# Side-chain substitutions in a nanobody against plasmid maintenance system killer protein

The target was plasmid maintenance system killer protein: MEIFAETKRMNKIIQSHRSMLKAFGKITANKLELRITEFRAASTLSEISHLPPQRLHKLAGDYNNYFAVNLTGNVRLVFRGLDANQEPTVTKKEVVAILIKEVIDYHGN

The starting nanobody, numbered sequentially along its chain, was: QVQLVETGGGLVQPGGSLRLSCTASGFDVEDYSMHWVRQAPGKGLEWLSSIYGFGNAKSYADSVKGRFTISRDNAKNTLYLQMNSLQPDDTAVYFCARGGSGGNLRGLDYWGQGTQVTVSS

All structures and outcomes described here were computed, and none rests on a binding measurement.

## The three CDR loops

The first candidate, Y52V/G100A, was predicted to be harmful. In the parent, Tyr52 of CDR2 lay against the target's Glu6 and Leu99 and hydrogen-bonded to its Arg80, while Gly100 of CDR3 made a backbone hydrogen bond to target Lys101. The candidate could not be placed reliably on the target, and neither substitution could be blamed alone.

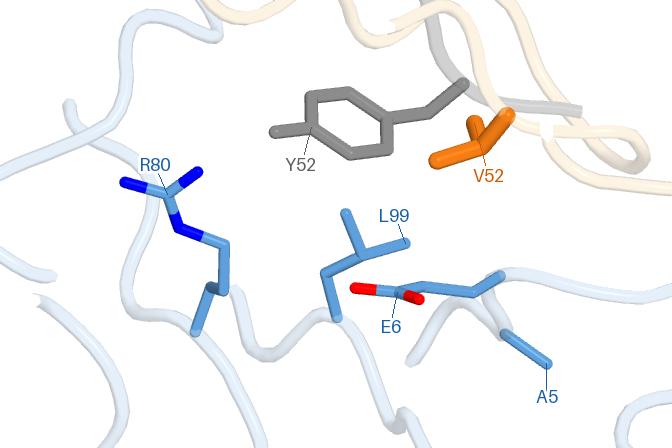
Y52V, with the old side chain in gray, the new one in orange and target Glu6, Arg80 and Leu99 in blue. In every panel, a dashed line is a polar contact in that particular model; the description keeps to bonds found in a majority of the models.

With A57Y/G100D, predicted affinity fell. The parent's Ala57, in CDR2, rested on target Leu82. Both substitutions added bulk, but the modelled complex was too uncertain to show what either new side chain did.

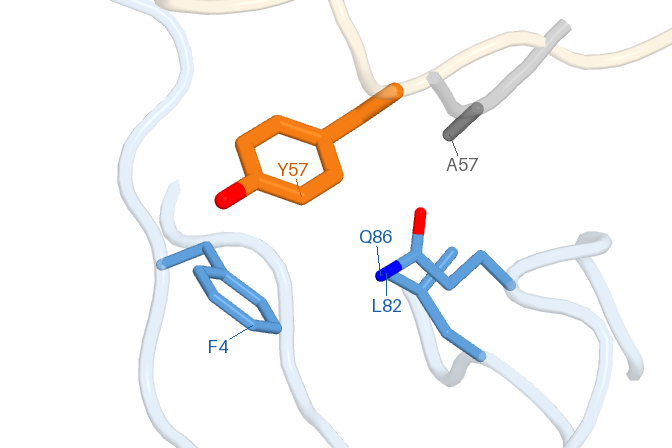
A57Y beside target Phe4, Leu82 and Gln86.

S33H/A57H was also expected to hurt. Histidine rings replaced the binder's Ala57 and its Ser33, a CDR1 residue that only grazed target Glu6. No dependable binding geometry emerged to explain the loss.

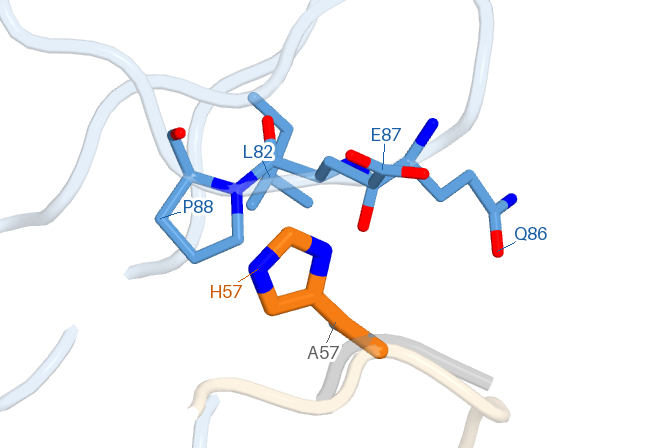
A57H, superimposed on the parent's pose, with target Leu82, Gln86 and Pro88.

G100E alone lowered predicted affinity. Its contacts could not be assigned, so the fate of the backbone bond to target Lys101 was unknown. Every candidate that replaced the binder's Gly100 fared worse, which suggested a need for glycine's small size or backbone freedom, although only this one isolated the position.

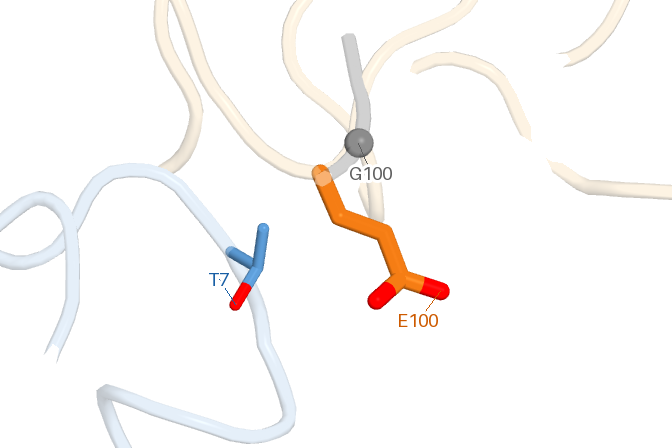
G100E near target Thr7.

N104H was predicted to be harmful. The parent's Asn104, in CDR3, lay against target Asp62 and hydrogen-bonded to its backbone through both main chain and side chain. A ring may have fitted poorly in so close an approach, but the model was too uncertain to confirm this. The starting nanobody remained the parent.

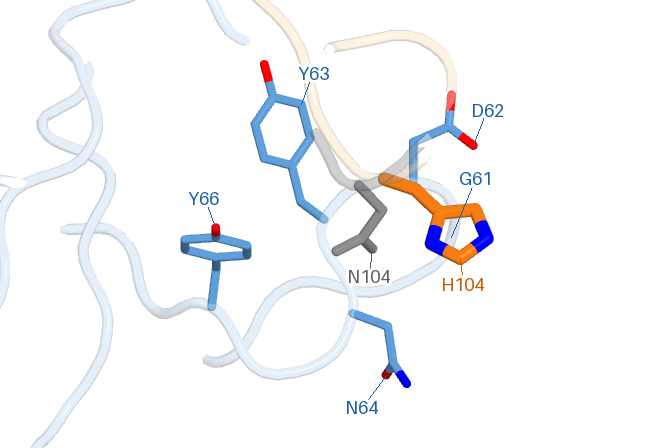
N104H with target Asp62, Tyr63 and Asn64.

## CDR2 and the surface around target Phe4 and Leu99

Predicted affinity rose sharply with F54P, which became the parent. The binder's Phe54 had touched target Lys8 and Asn11; proline kept both helix contacts and added the adjacent Thr7. Elsewhere, binder Asn104 gained a hydrogen bond to the backbone of target Asn64. The compact, rigid proline may have held CDR2 in a shape that fitted this surface more closely.

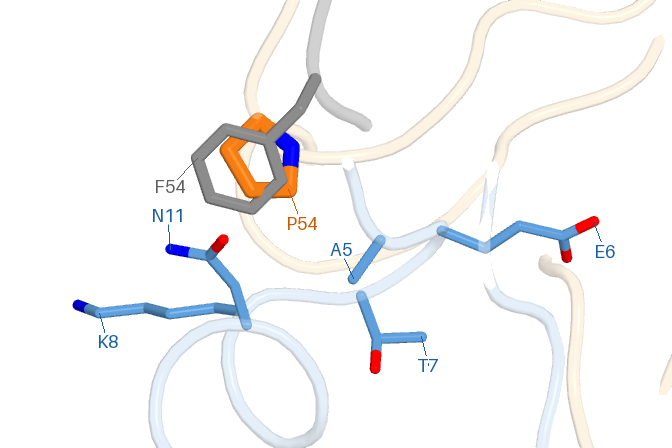
F54P beside target Thr7, Lys8 and Asn11.

A57I was expected to help greatly and was carried forward. Where alanine had reached only target Leu82, isoleucine also met Phe4. Covering more of these hydrophobic strand residues apparently outweighed the loss of the hydrogen bond between binder Tyr52 and target Arg80.

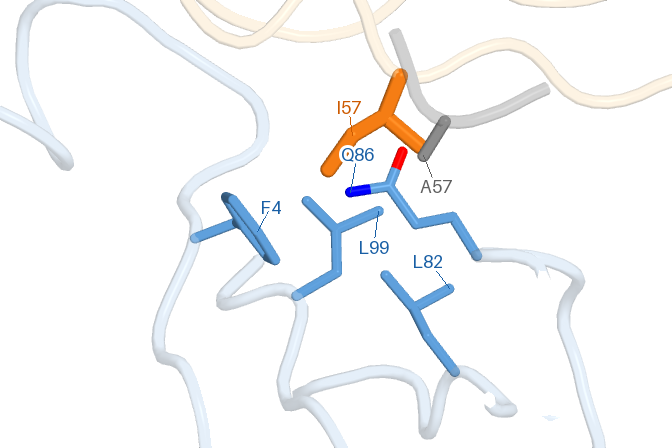
A57I among target Phe4, Leu82, Gln86 and Leu99.

Y52F reduced predicted affinity and was not kept. Phenylalanine sat against target Glu6 and Leu99 just as tyrosine had. Because the parent already lacked the bond to target Arg80, the contacts did not explain why the hydroxyl mattered.

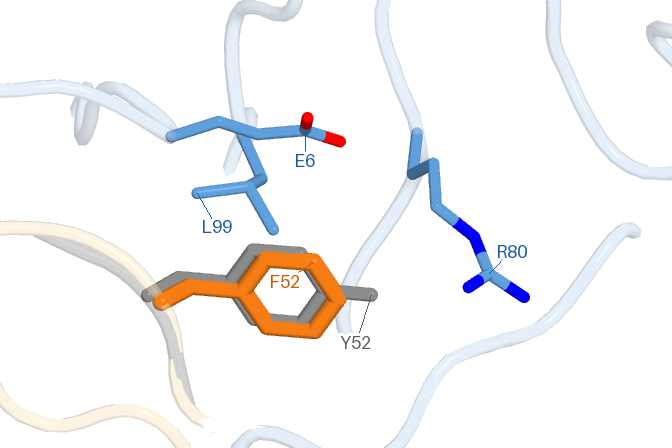
Y52F with target Glu6, Arg80 and Leu99.

## The CDR2 turn and the CDR3 contact with target Asp62

G55A/N104G was predicted to be helpful, and the pair entered the parent. The binder's Gly55 had made no lasting contact, whereas the alanine methyl group reached target Phe4. In CDR3, Gly104 retained the main-chain bond with target Asp62 but gave up asparagine's bonds to the backbones of target Asp62 and Asn64. The gain could have come from added packing, a freer loop or both.

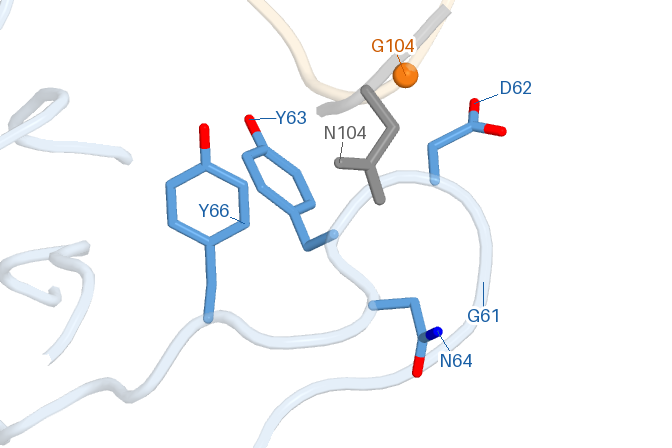
N104G beside target Asp62, Tyr63 and Asn64.

N56S was predicted to be harmless but offered no advantage, so the parent stood. Neither asparagine nor serine engaged the target consistently from this CDR2 position.

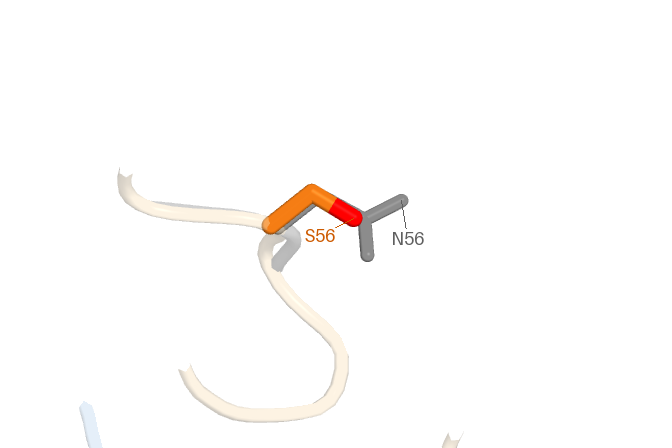
N56S, with no target residue near enough to be drawn.

Under G104T, predicted affinity fell. Threonine preserved the main-chain bond with target Asp62 and packed against that residue, and binder Gly103 gained a backbone bond to it as well. However, binder Arg106 lost its salt bridge to the same aspartate. The branched side chain may have shifted the loop, trading a valuable charge pair for lesser contacts.

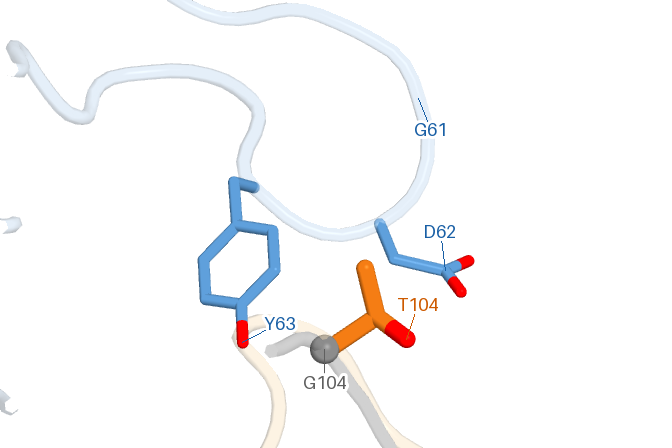
G104T with target Gly61, Asp62 and Tyr63.

S101R/G102K was expected to hurt severely. In the parent's CDR3, Ser101 hydrogen-bonded to target Glu102, and the Gly102 backbone bonded to target Lys101 and Glu102. The new arginine and lysine formed salt bridges with target Glu102 and Asp62, respectively, and both contacted target Tyr63, but the backbone bond to Glu102 disappeared. Complementary charges seemingly could not repay the cost of fitting two long side chains into this loop, though their separate effects were unresolved.

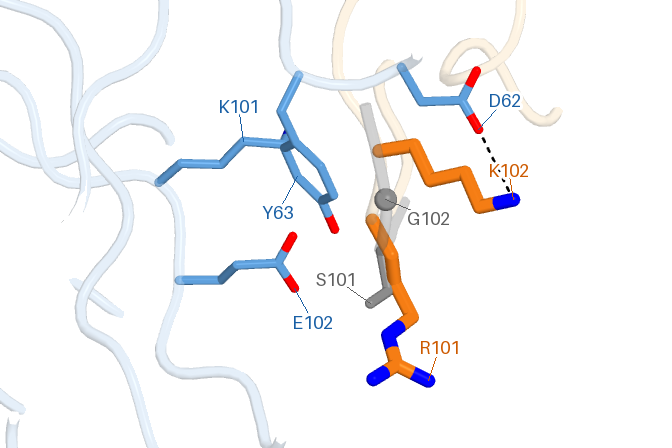
S101R/G102K among target Asp62, Tyr63, Lys101 and Glu102.

G103D brought a large fall in predicted affinity. The binder's Gly103 had only brushed the surface. Aspartate made a main-chain bond with target Asp62, lay against the target's Tyr63 and Tyr66, hydrogen-bonded to its Asn65 and paired with its Arg80. Meanwhile, binder Gly104 lost its own bond to target Asp62. That rearrangement, or the cost of stripping water from a carboxylate, may have outweighed the new contacts. The parent's CDR3 stayed as it was.

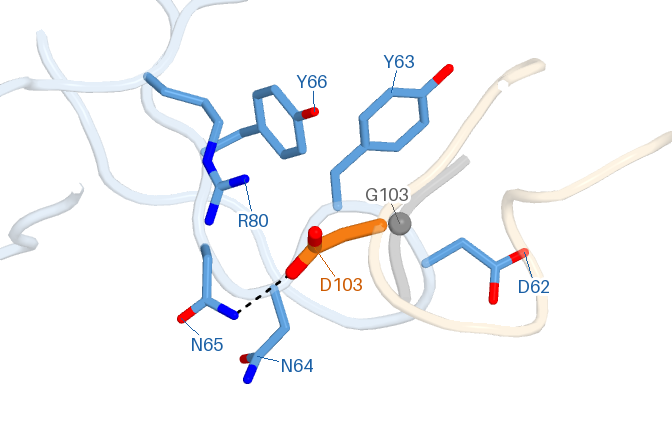
G103D, with the parent superimposed on the new pose, near target Asp62, Tyr63, Asn65, Tyr66 and Arg80.

## CDR1 and CDR2 along the target's N-terminal segment

S33A left predicted affinity essentially unchanged and was not adopted. Serine and alanine both made only marginal contact with target Glu6 and Thr7, suggesting that the hydroxyl contributed little.

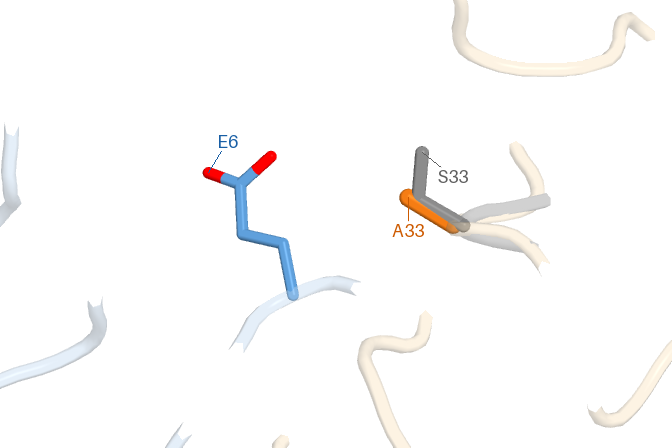
S33A near target Glu6.

A55W/S101M was predicted to be harmful and was set aside. Tryptophan extended alanine's contact with target Phe4 to Ala5 and Asn11, but binder Pro54 lost its hold on target Lys8 and Asn11, and binder Glu30 lost a salt bridge to that lysine. Methionine replaced serine's hydrogen bond to target Glu102 with simple packing. Either crowding in CDR2 or the missing polar bond could have been responsible.

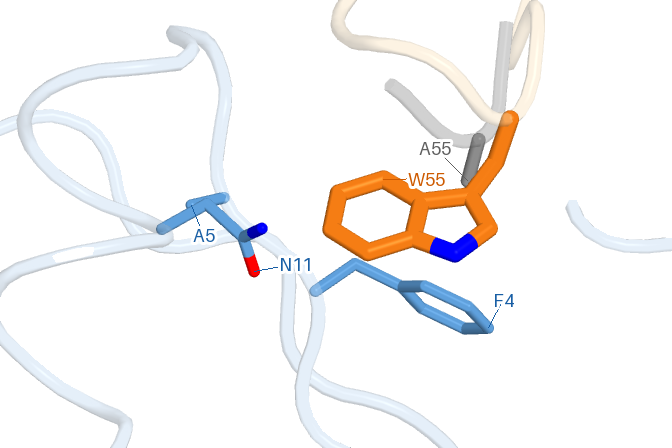
A55W beside target Phe4, Ala5 and Asn11.

G53Y raised predicted affinity and gave the new parent. Tyrosine kept this CDR2 position's main-chain bond with target Glu6 and added packing against target Thr7, Lys8 and Asn11. Binder Pro54 exchanged its contact with target Lys8 for one with Phe4, and the binder's Glu30 and Asp31 lost their salt bridges to the lysine. The broad contact of the ring was apparently worth more than those charge pairs.

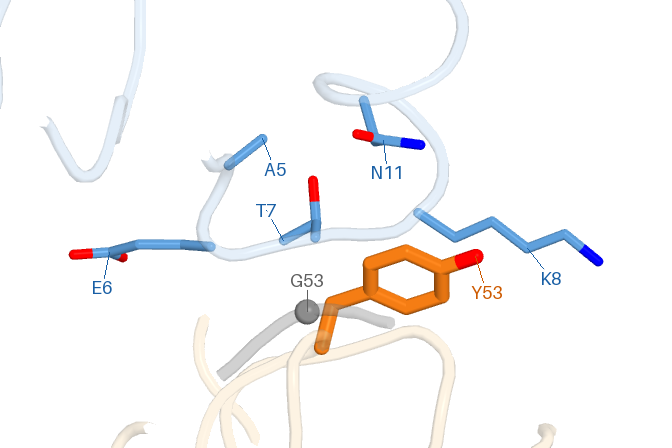
G53Y with target Glu6, Thr7, Lys8 and Asn11.

Y52Q was expected to hurt, and tyrosine was retained. Glutamine still touched target Leu99 but no longer Glu6, suggesting that a flexible polar side chain could not span the two as the ring had.

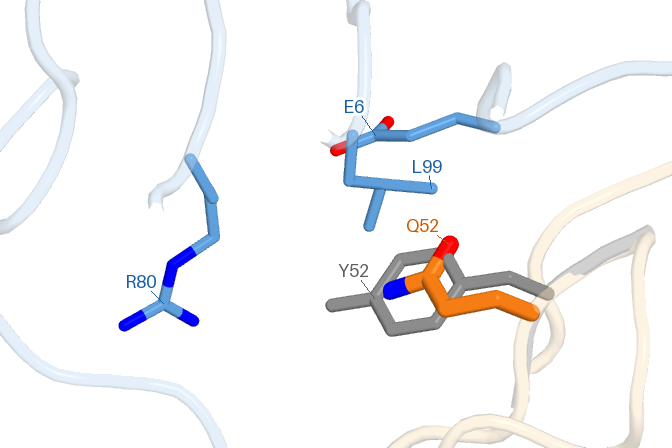
Y52Q near target Glu6, Arg80 and Leu99.

D31T/S33D was predicted to be neutral and did not replace the parent. Like the binder's Asp31, threonine lay against target Lys8 and shared a main-chain bond with it. The new Asp33 brought a negative charge close to target Glu6. Any repulsion may have been offset elsewhere, as binder Ser59 gained contact with target Pro88 and binder Ser101 a hydrogen bond to target Glu102.

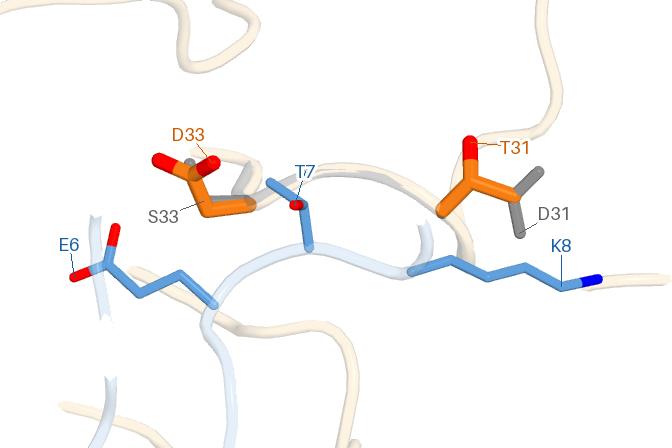
D31T/S33D beside target Glu6, Thr7 and Lys8.

## The interface as a whole

The best design carried G53Y/F54P/G55A/A57I/N104G, with a confidently modelled interface and a predicted affinity far above that of the start.

Its sequence was: QVQLVETGGGLVQPGGSLRLSCTASGFDVEDYSMHWVRQAPGKGLEWLSSIYYPANIKSYADSVKGRFTISRDNAKNTLYLQMNSLQPDDTAVYFCARGGSGGGLRGLDYWGQGTQVTVSS

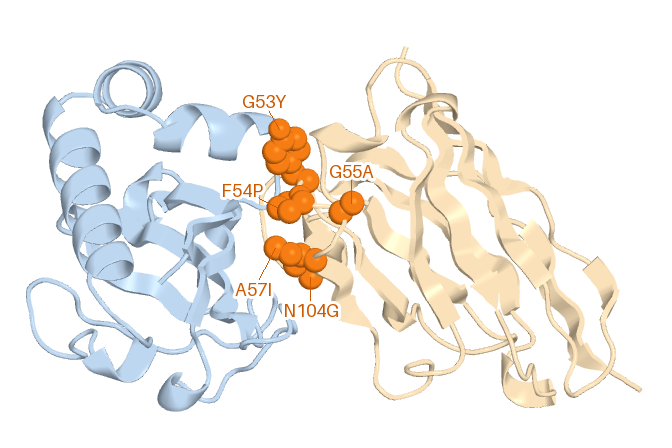
The whole final complex, with the target in pale blue, the binder in pale orange and side chains that differ from the start as orange spheres.

The predictions favored a binder whose CDR2 supplied most of the side-chain packing. This meant tyrosine at position 52 against target Glu6 and Leu99, tyrosine at 53 across target Thr7, Lys8 and Asn11, and proline at 54 against target Phe4. Position 57 was best served by the branched, hydrophobic isoleucine, which met target Phe4, Leu82, Gln86 and Leu99. Alanine at 55 was favored together with glycine at 104, though neither was tested alone. In CDR1, position 31 held target Lys8 through packing and a main-chain bond that either aspartate or threonine could supply.

In CDR3, the predictions favored small residues and backbone hydrogen bonds, from binder Gly102 to target Lys101 and Glu102 and from binder Gly104 to target Asp62, supported by a salt bridge from binder Arg106 to that aspartate. They argued against replacing the binder's Tyr52 and against putting bulky or charged side chains into its positions 100 to 104, even where these formed additional contacts.